Target (type II toxin-antitoxin system RelE/ParE family toxin): MDLPKEARKLIGIDIKSVQYGWPQGMPLVRKLEHQLWEIRVDLGKGIARVIFTLVDCEMVLLHGFIKKSQKTPLVEMDTARRRKGNL

Starting minibinder: GEEEESYLEVDPENGDLIIRFKGSPVFAKGKLISKEELIAGLKALLADVESLEKSKDPEIARAARKLADKIKLRLKAVEESKKETYSVFVIQ

Predicted complex (target, then binder):
Amino acid sequence: MDLPKEARKLIGIDIKSVQYGWPQGMPLVRKLEHQLWEIRVDLGKGIARVIFTLVDCEMVLLHGFIKKSQKTPLVEMDTARRRKGNL
Amino acid sequence: GEEEESYLEVDPENGDLIIRFKGSPVFAKGKLISKEELIAGLKALLADVESLEKSKDPEIARAARKLADKIKLRLKAVEESKKETYSVFVIQ
Repeated sequence: MDLPKEARKLIGIDIKSVQYGWPQGMPLVRKLEHQLWEIRVDLGKGIARVIFTLVDCEMVLLHGFIKKSQKTPLVEMDTARRRKGNL
Repeated sequence: GEEEESYLEVDPENGDLIIRFKGSPVFAKGKLISKEELIAGLKALLADVESLEKSKDPEIARAARKLADKIKLRLKAVEESKKETYSVFVIQ
């Protein structure tokens, strides 16, 4: 089921702010492991999480999901790892 | 299957980047831009998030205000900096 339009827009704005500020001043970007980072977007009722990697001079957005849990579930990590490996 | 996979796309109505929960990886290329271009981009982004501060959904409005505060801090730092060229990422 798709997110509400305003929530989707907020996620896009937050991602753009990271893209304009990388690597400086982005406290909502967490390093998960080598070559994997996570943008955490506060939506009020939940946290949207977008996992990305850096390849050469490109930021590659690999996977996005919404979970209420505090930890990134292993299934989401595995999806990001698989997509990174297919680059 | 892959019924809840996510993806990113550009909203055709306003050019915003939007996550959808189906799709493929999205590539953003690194680009050098001027200080003036960065300031203009941050101001446009701030205007977009400030419109969301008016949301009837109080949780969206609160989240938008927090993000707007962060963008304002970045904008001020860039405006006060002597750095004239910035590395950013741009969606293709």

All structures and affinity changes below were computed, and none was measured.

## Design 1

L17F + V26L decreased predicted affinity relative to the starting design. Binder residue 17 lost its contact with target Ile15. Binder Val26 had hydrogen-bonded to target Leu61, backbone to backbone, whereas Leu26 lay against target Trp37 and Leu54 in a shifted pose, suggesting disrupted strand pairing.

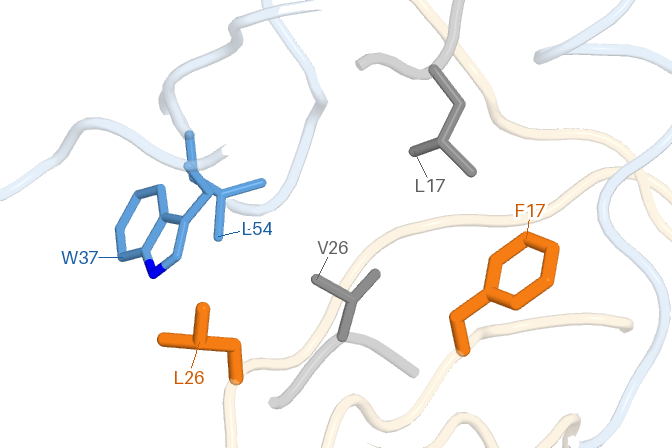
L17F + V26L near target Trp37 and Leu54, with old side chains gray, new ones orange and target residues blue. Dashes in these pictures mark polar contacts in a single prediction; the description keeps to bonds found in a majority of the models.

## Design 2

With S6G + A63Q, predicted affinity decreased. Binder Ser6 had hydrogen-bonded to target His63 and the Gly64 backbone; glycine, lacking a hydroxyl, held neither. Binder Gln63 still touched target Leu43, but the pose moved.

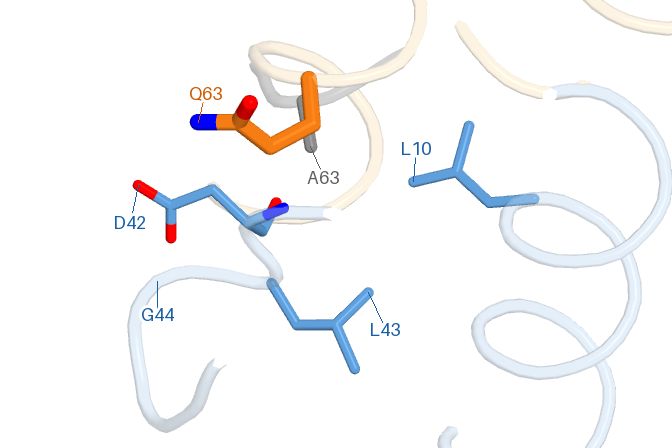
A63Q beside target Leu10, Asp42, Leu43 and Gly44.

## Design 3

F21W + K29I lowered predicted affinity. Binder Phe21 had nestled among target Leu3, Gly64, Phe65 and Ile66, while the bulkier tryptophan found no stable partner. Binder Ile29 only grazed target Glu58, against which lysine had rested.

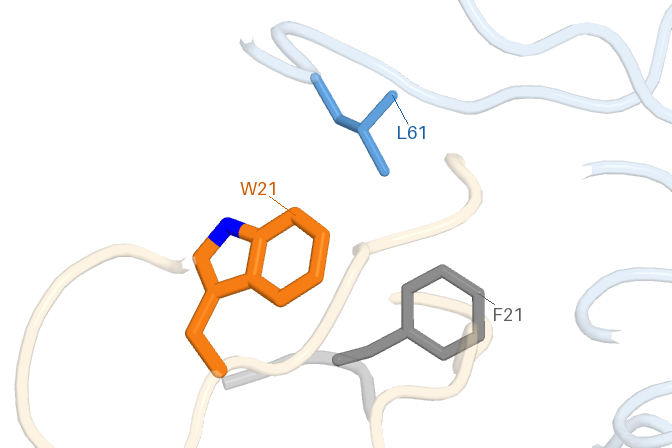
F21W near target Leu61.

## Design 4

Predicted affinity decreased with F27L + L67V. Binder Leu27 kept target Val60 but no longer reached Leu87, and binder Val67 exchanged target Ile13 and Asp14 for Leu10. Both side chains were smaller, probably leaving looser packing.

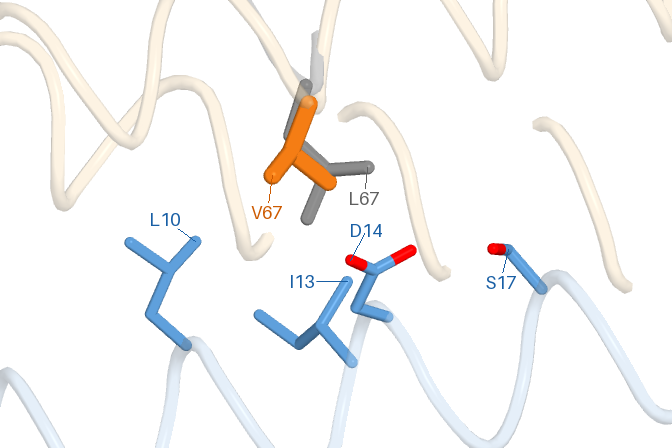
L67V with target Leu10, Ile13, Asp14 and Ser17.

## Design 5

E5Y + L45E caused a large decrease in predicted affinity. Binder Glu5 had formed a salt bridge with target Arg83, and binder Leu45 had covered target Ile13, Lys16, Ser17 and Tyr20. Burying a charge there could be costly, but the complex could not be modelled reliably, so the new contacts were unknown.

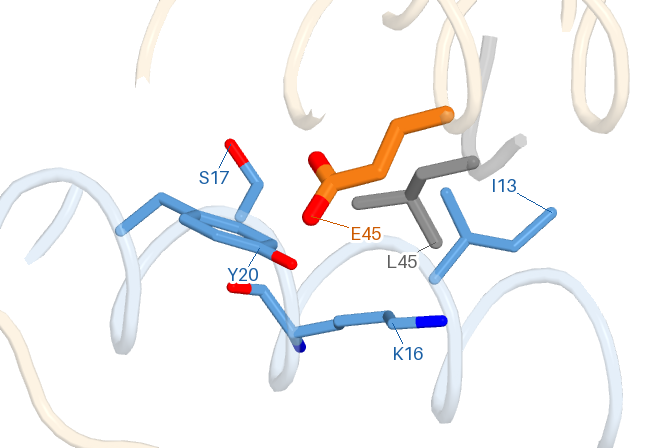
L45E with target Ile13, Lys16, Ser17 and Tyr20.

## Design 6

L17M + F21L left predicted affinity about the same. Binder residue 17 moved from target Ile15 to Ile66, adding a backbone hydrogen bond, while binder Leu21 traded the phenylalanine's partners for target Leu61, Leu62 and His63. Gains and losses may have balanced, and the starting design was retained.

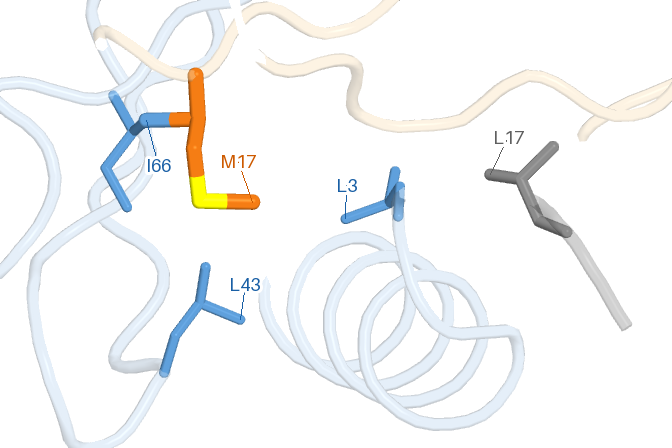
L17M with target Leu3, Leu43 and Ile66.

## Design 7

After K66N + L67M, predicted affinity was essentially unchanged. Binder residue 66 lost its salt bridge to target Asp42. The flexible binder Met67 kept target Ile13 and Asp14 and added Leu10, possibly compensating.

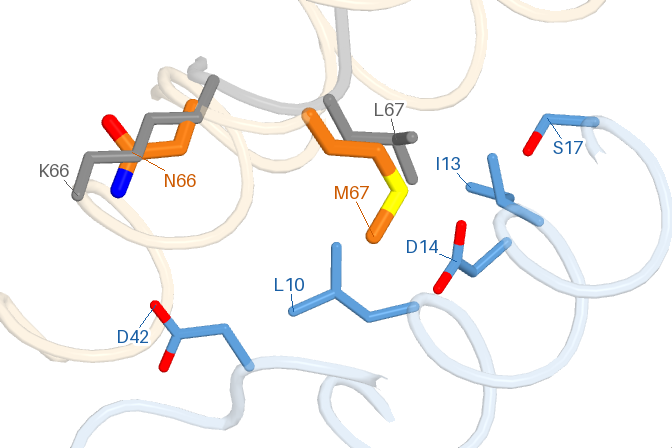
K66N + L67M with target Leu10, Ile13, Asp14, Ser17 and Asp42.

## Design 8

D16E + R62Q made little difference to predicted affinity. Neither acid at binder position 16 engaged the target consistently. Binder Gln62 gave up arginine's salt bridge to target Asp42, suggesting that this pair contributed little.

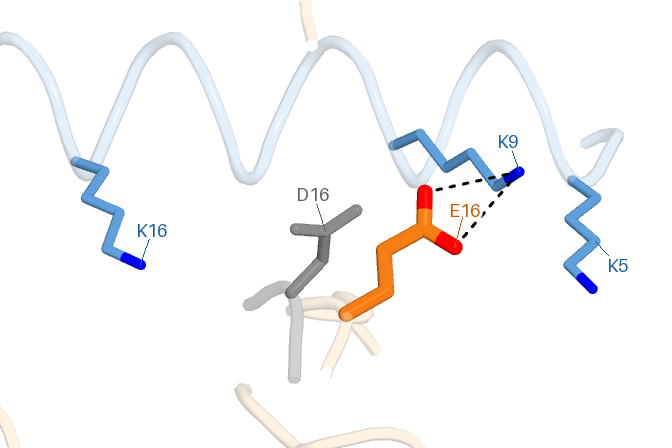
D16E near target Lys5, Lys9 and Lys16.

## Design 9

A decrease in predicted affinity followed D16V + K29T. Binder Val16 gained contact with target Ile13, but binder Thr29 hardly reached target Glu58. Losing lysine's length and charge beside that acid may have outweighed the gain.

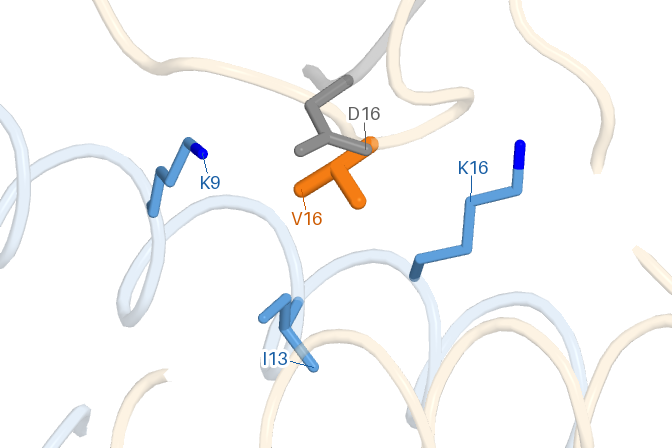
D16V with target Lys9, Ile13 and Lys16.

## Design 10

L8P + K70R increased predicted affinity, and this became the best design so far. Binder Pro8 extended leucine's contact with target Leu61 to Leu62 and His63. Binder Lys70 had rested on target Leu28, whereas arginine formed a salt bridge with target Asp14 and a hydrogen bond to Ser17. Either the broader packing or the polar bonds could have helped.

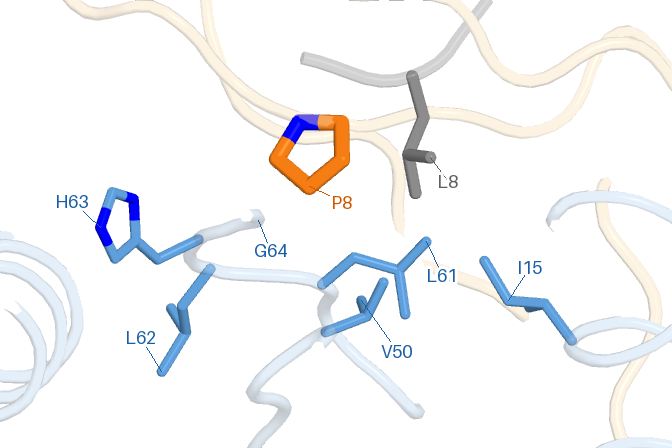
L8P with target Ile15, Val50, Leu61, Leu62, His63 and Gly64.

## Design 11

Adding E5D + I91N to design 10 increased predicted affinity, and both substitutions were carried forward. Binder Glu5 had paired with target Arg82 and Arg83; the shorter aspartate kept Arg83. Binder Asn91 hydrogen-bonded to target Gln19, which isoleucine had merely brushed, plausibly a better match for that amide.

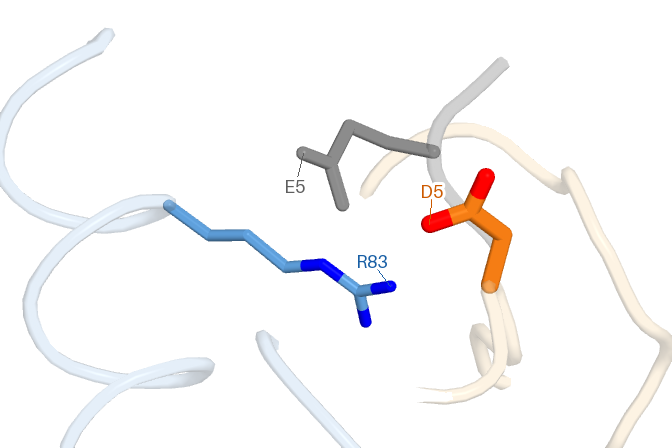
E5D beside target Arg83.

## Design 12

Relative to design 11, K29E + F89M decreased predicted affinity. Binder Glu29 placed a like charge near target Glu58 and scarcely touched it, although binder Gln92 gained a hydrogen bond there. Binder Met89 preserved the backbone bond to target Gln19 and most of the aromatic ring's packing, but lost target Leu54.

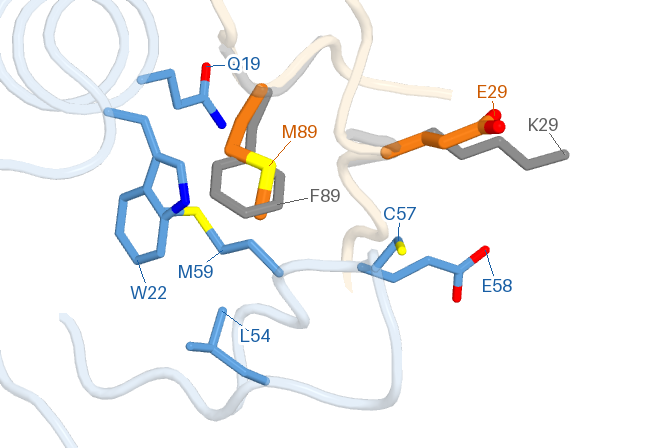
K29E + F89M with target Gln19, Trp22, Leu54, Cys57, Glu58 and Met59.

## Design 13

Predicted affinity decreased sharply with L17I + F27D. Binder residue 17 made only glancing contacts before and after. Binder Asp27 lost phenylalanine's contact with target Val60, a hydrophobic partner ill-suited to a carboxylate. The pose shifted, breaking the backbone bond between binder Ala28 and target Met59.

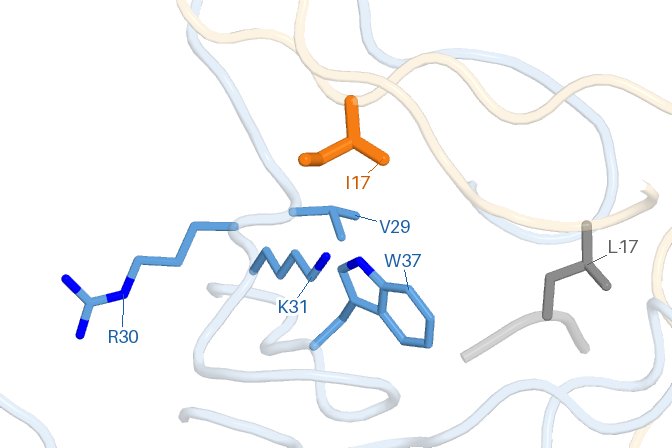
L17I near target Val29, Arg30, Lys31 and Trp37.

## Design 14

D48M + E59K produced no appreciable change in predicted affinity, so design 11 remained the best design so far. Binder Met48 added target Lys9 to the existing Ile13 contact, and binder residue 59 slid from target Gly44 and Lys45 to Leu43 and Gly44. Contacts lost by binder Ile60 and Ala63 may have offset any gain.

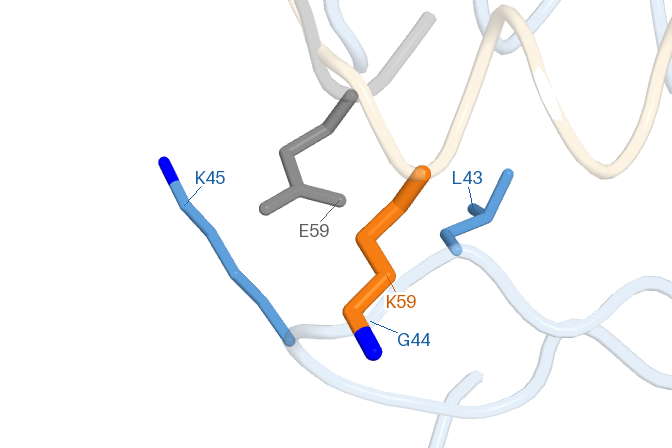
E59K with target Leu43, Gly44 and Lys45.

## Design 15

With I18L + R70F, predicted affinity increased, and both substitutions were kept. Binder Leu18 packed against target Arg8 and Lys9, where isoleucine had made no lasting contact. Binder Phe70 abandoned the salt bridge to target Asp14 and lay against Gln24 and Leu28. The added packing apparently outweighed losing this bridge and the one between binder Lys66 and target Asp42.

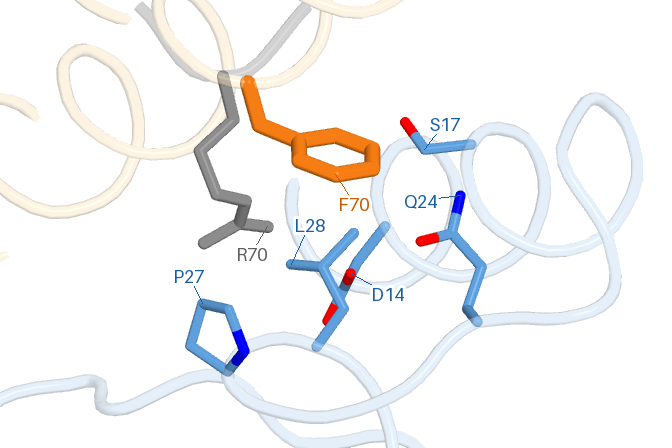
R70F with target Asp14, Ser17, Gln24, Pro27 and Leu28.

## Design 16

L17W + L67F decreased predicted affinity relative to design 15. Binder residue 17 left target Gly12, Ile13 and Lys16 for a broader surface including Leu3, Ile11, Ile15 and Val50. Binder Phe67 kept target Asp14 but exchanged Ile13 for Leu10 and Val41. The backbone bond between binder Val26 and target Leu61 disappeared, so the larger rings may have disturbed strand pairing.

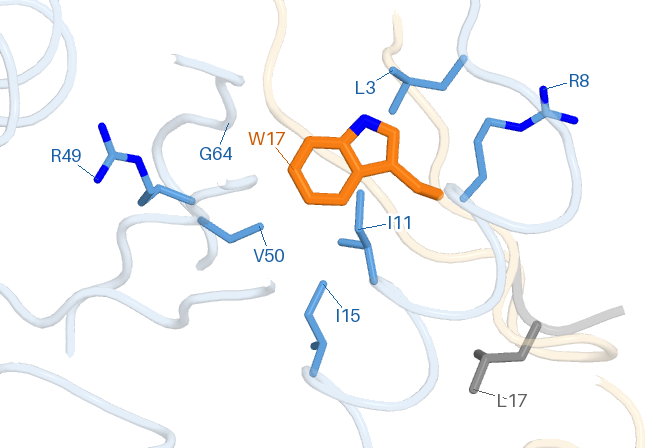
L17W with target Leu3, Arg8, Ile11, Ile15, Arg49, Val50 and Gly64.

## Final design

Design 15 was the best overall. It carried E5D + L8P + I18L + K70F + I91N, had a confidently modelled interface and showed a large increase in predicted affinity over the start.

Final sequence: GEEEDSYPEVDPENGDLLIRFKGSPVFAKGKLISKEELIAGLKALLADVESLEKSKDPEIARAARKLADFIKLRLKAVEESKKETYSVFVNQ

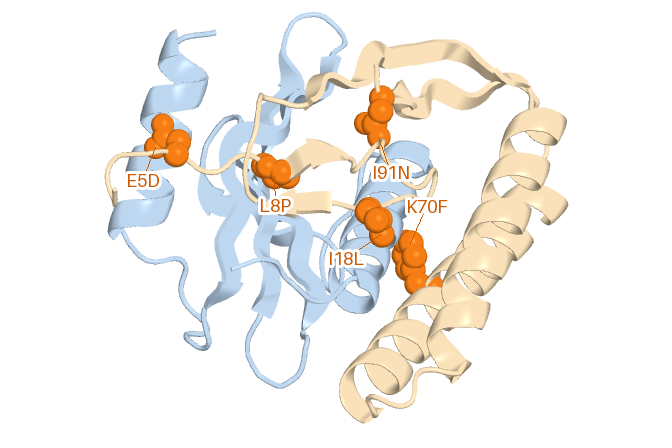
The final complex, with the target pale blue, the binder pale orange and side chains differing from the start as orange spheres.

## What the predictions favored

Because substitutions came in pairs, individual preferences remained inferences. The predictions favored intact backbone pairing of binder Val26, Ala28 and Gly30 with target Leu61, Met59 and Cys57. They also favored aromatic binder residues at 27, against target Val60, and at 89, against target Trp22 and Leu54. Aliphatic binder residues, including Ile19, Leu45, Leu52 and Leu67, covered the target helix from Glu6 to Tyr20, with methionine tolerated at 67. The best design added packing through binder Pro8, Leu18 and Phe70.

The favored polar groups on the binder were an acid at 5 facing target Arg83, an amide at 91 facing target Gln19, and lysine at 29 beside target Glu58. Salt bridges to target Asp14 and Asp42 appeared dispensable.

The predictions argued against acids at binder positions 27 and 45, aromatic residues at 17, tryptophan at 21, glycine at 6, valine or phenylalanine at 67, and replacing Lys29.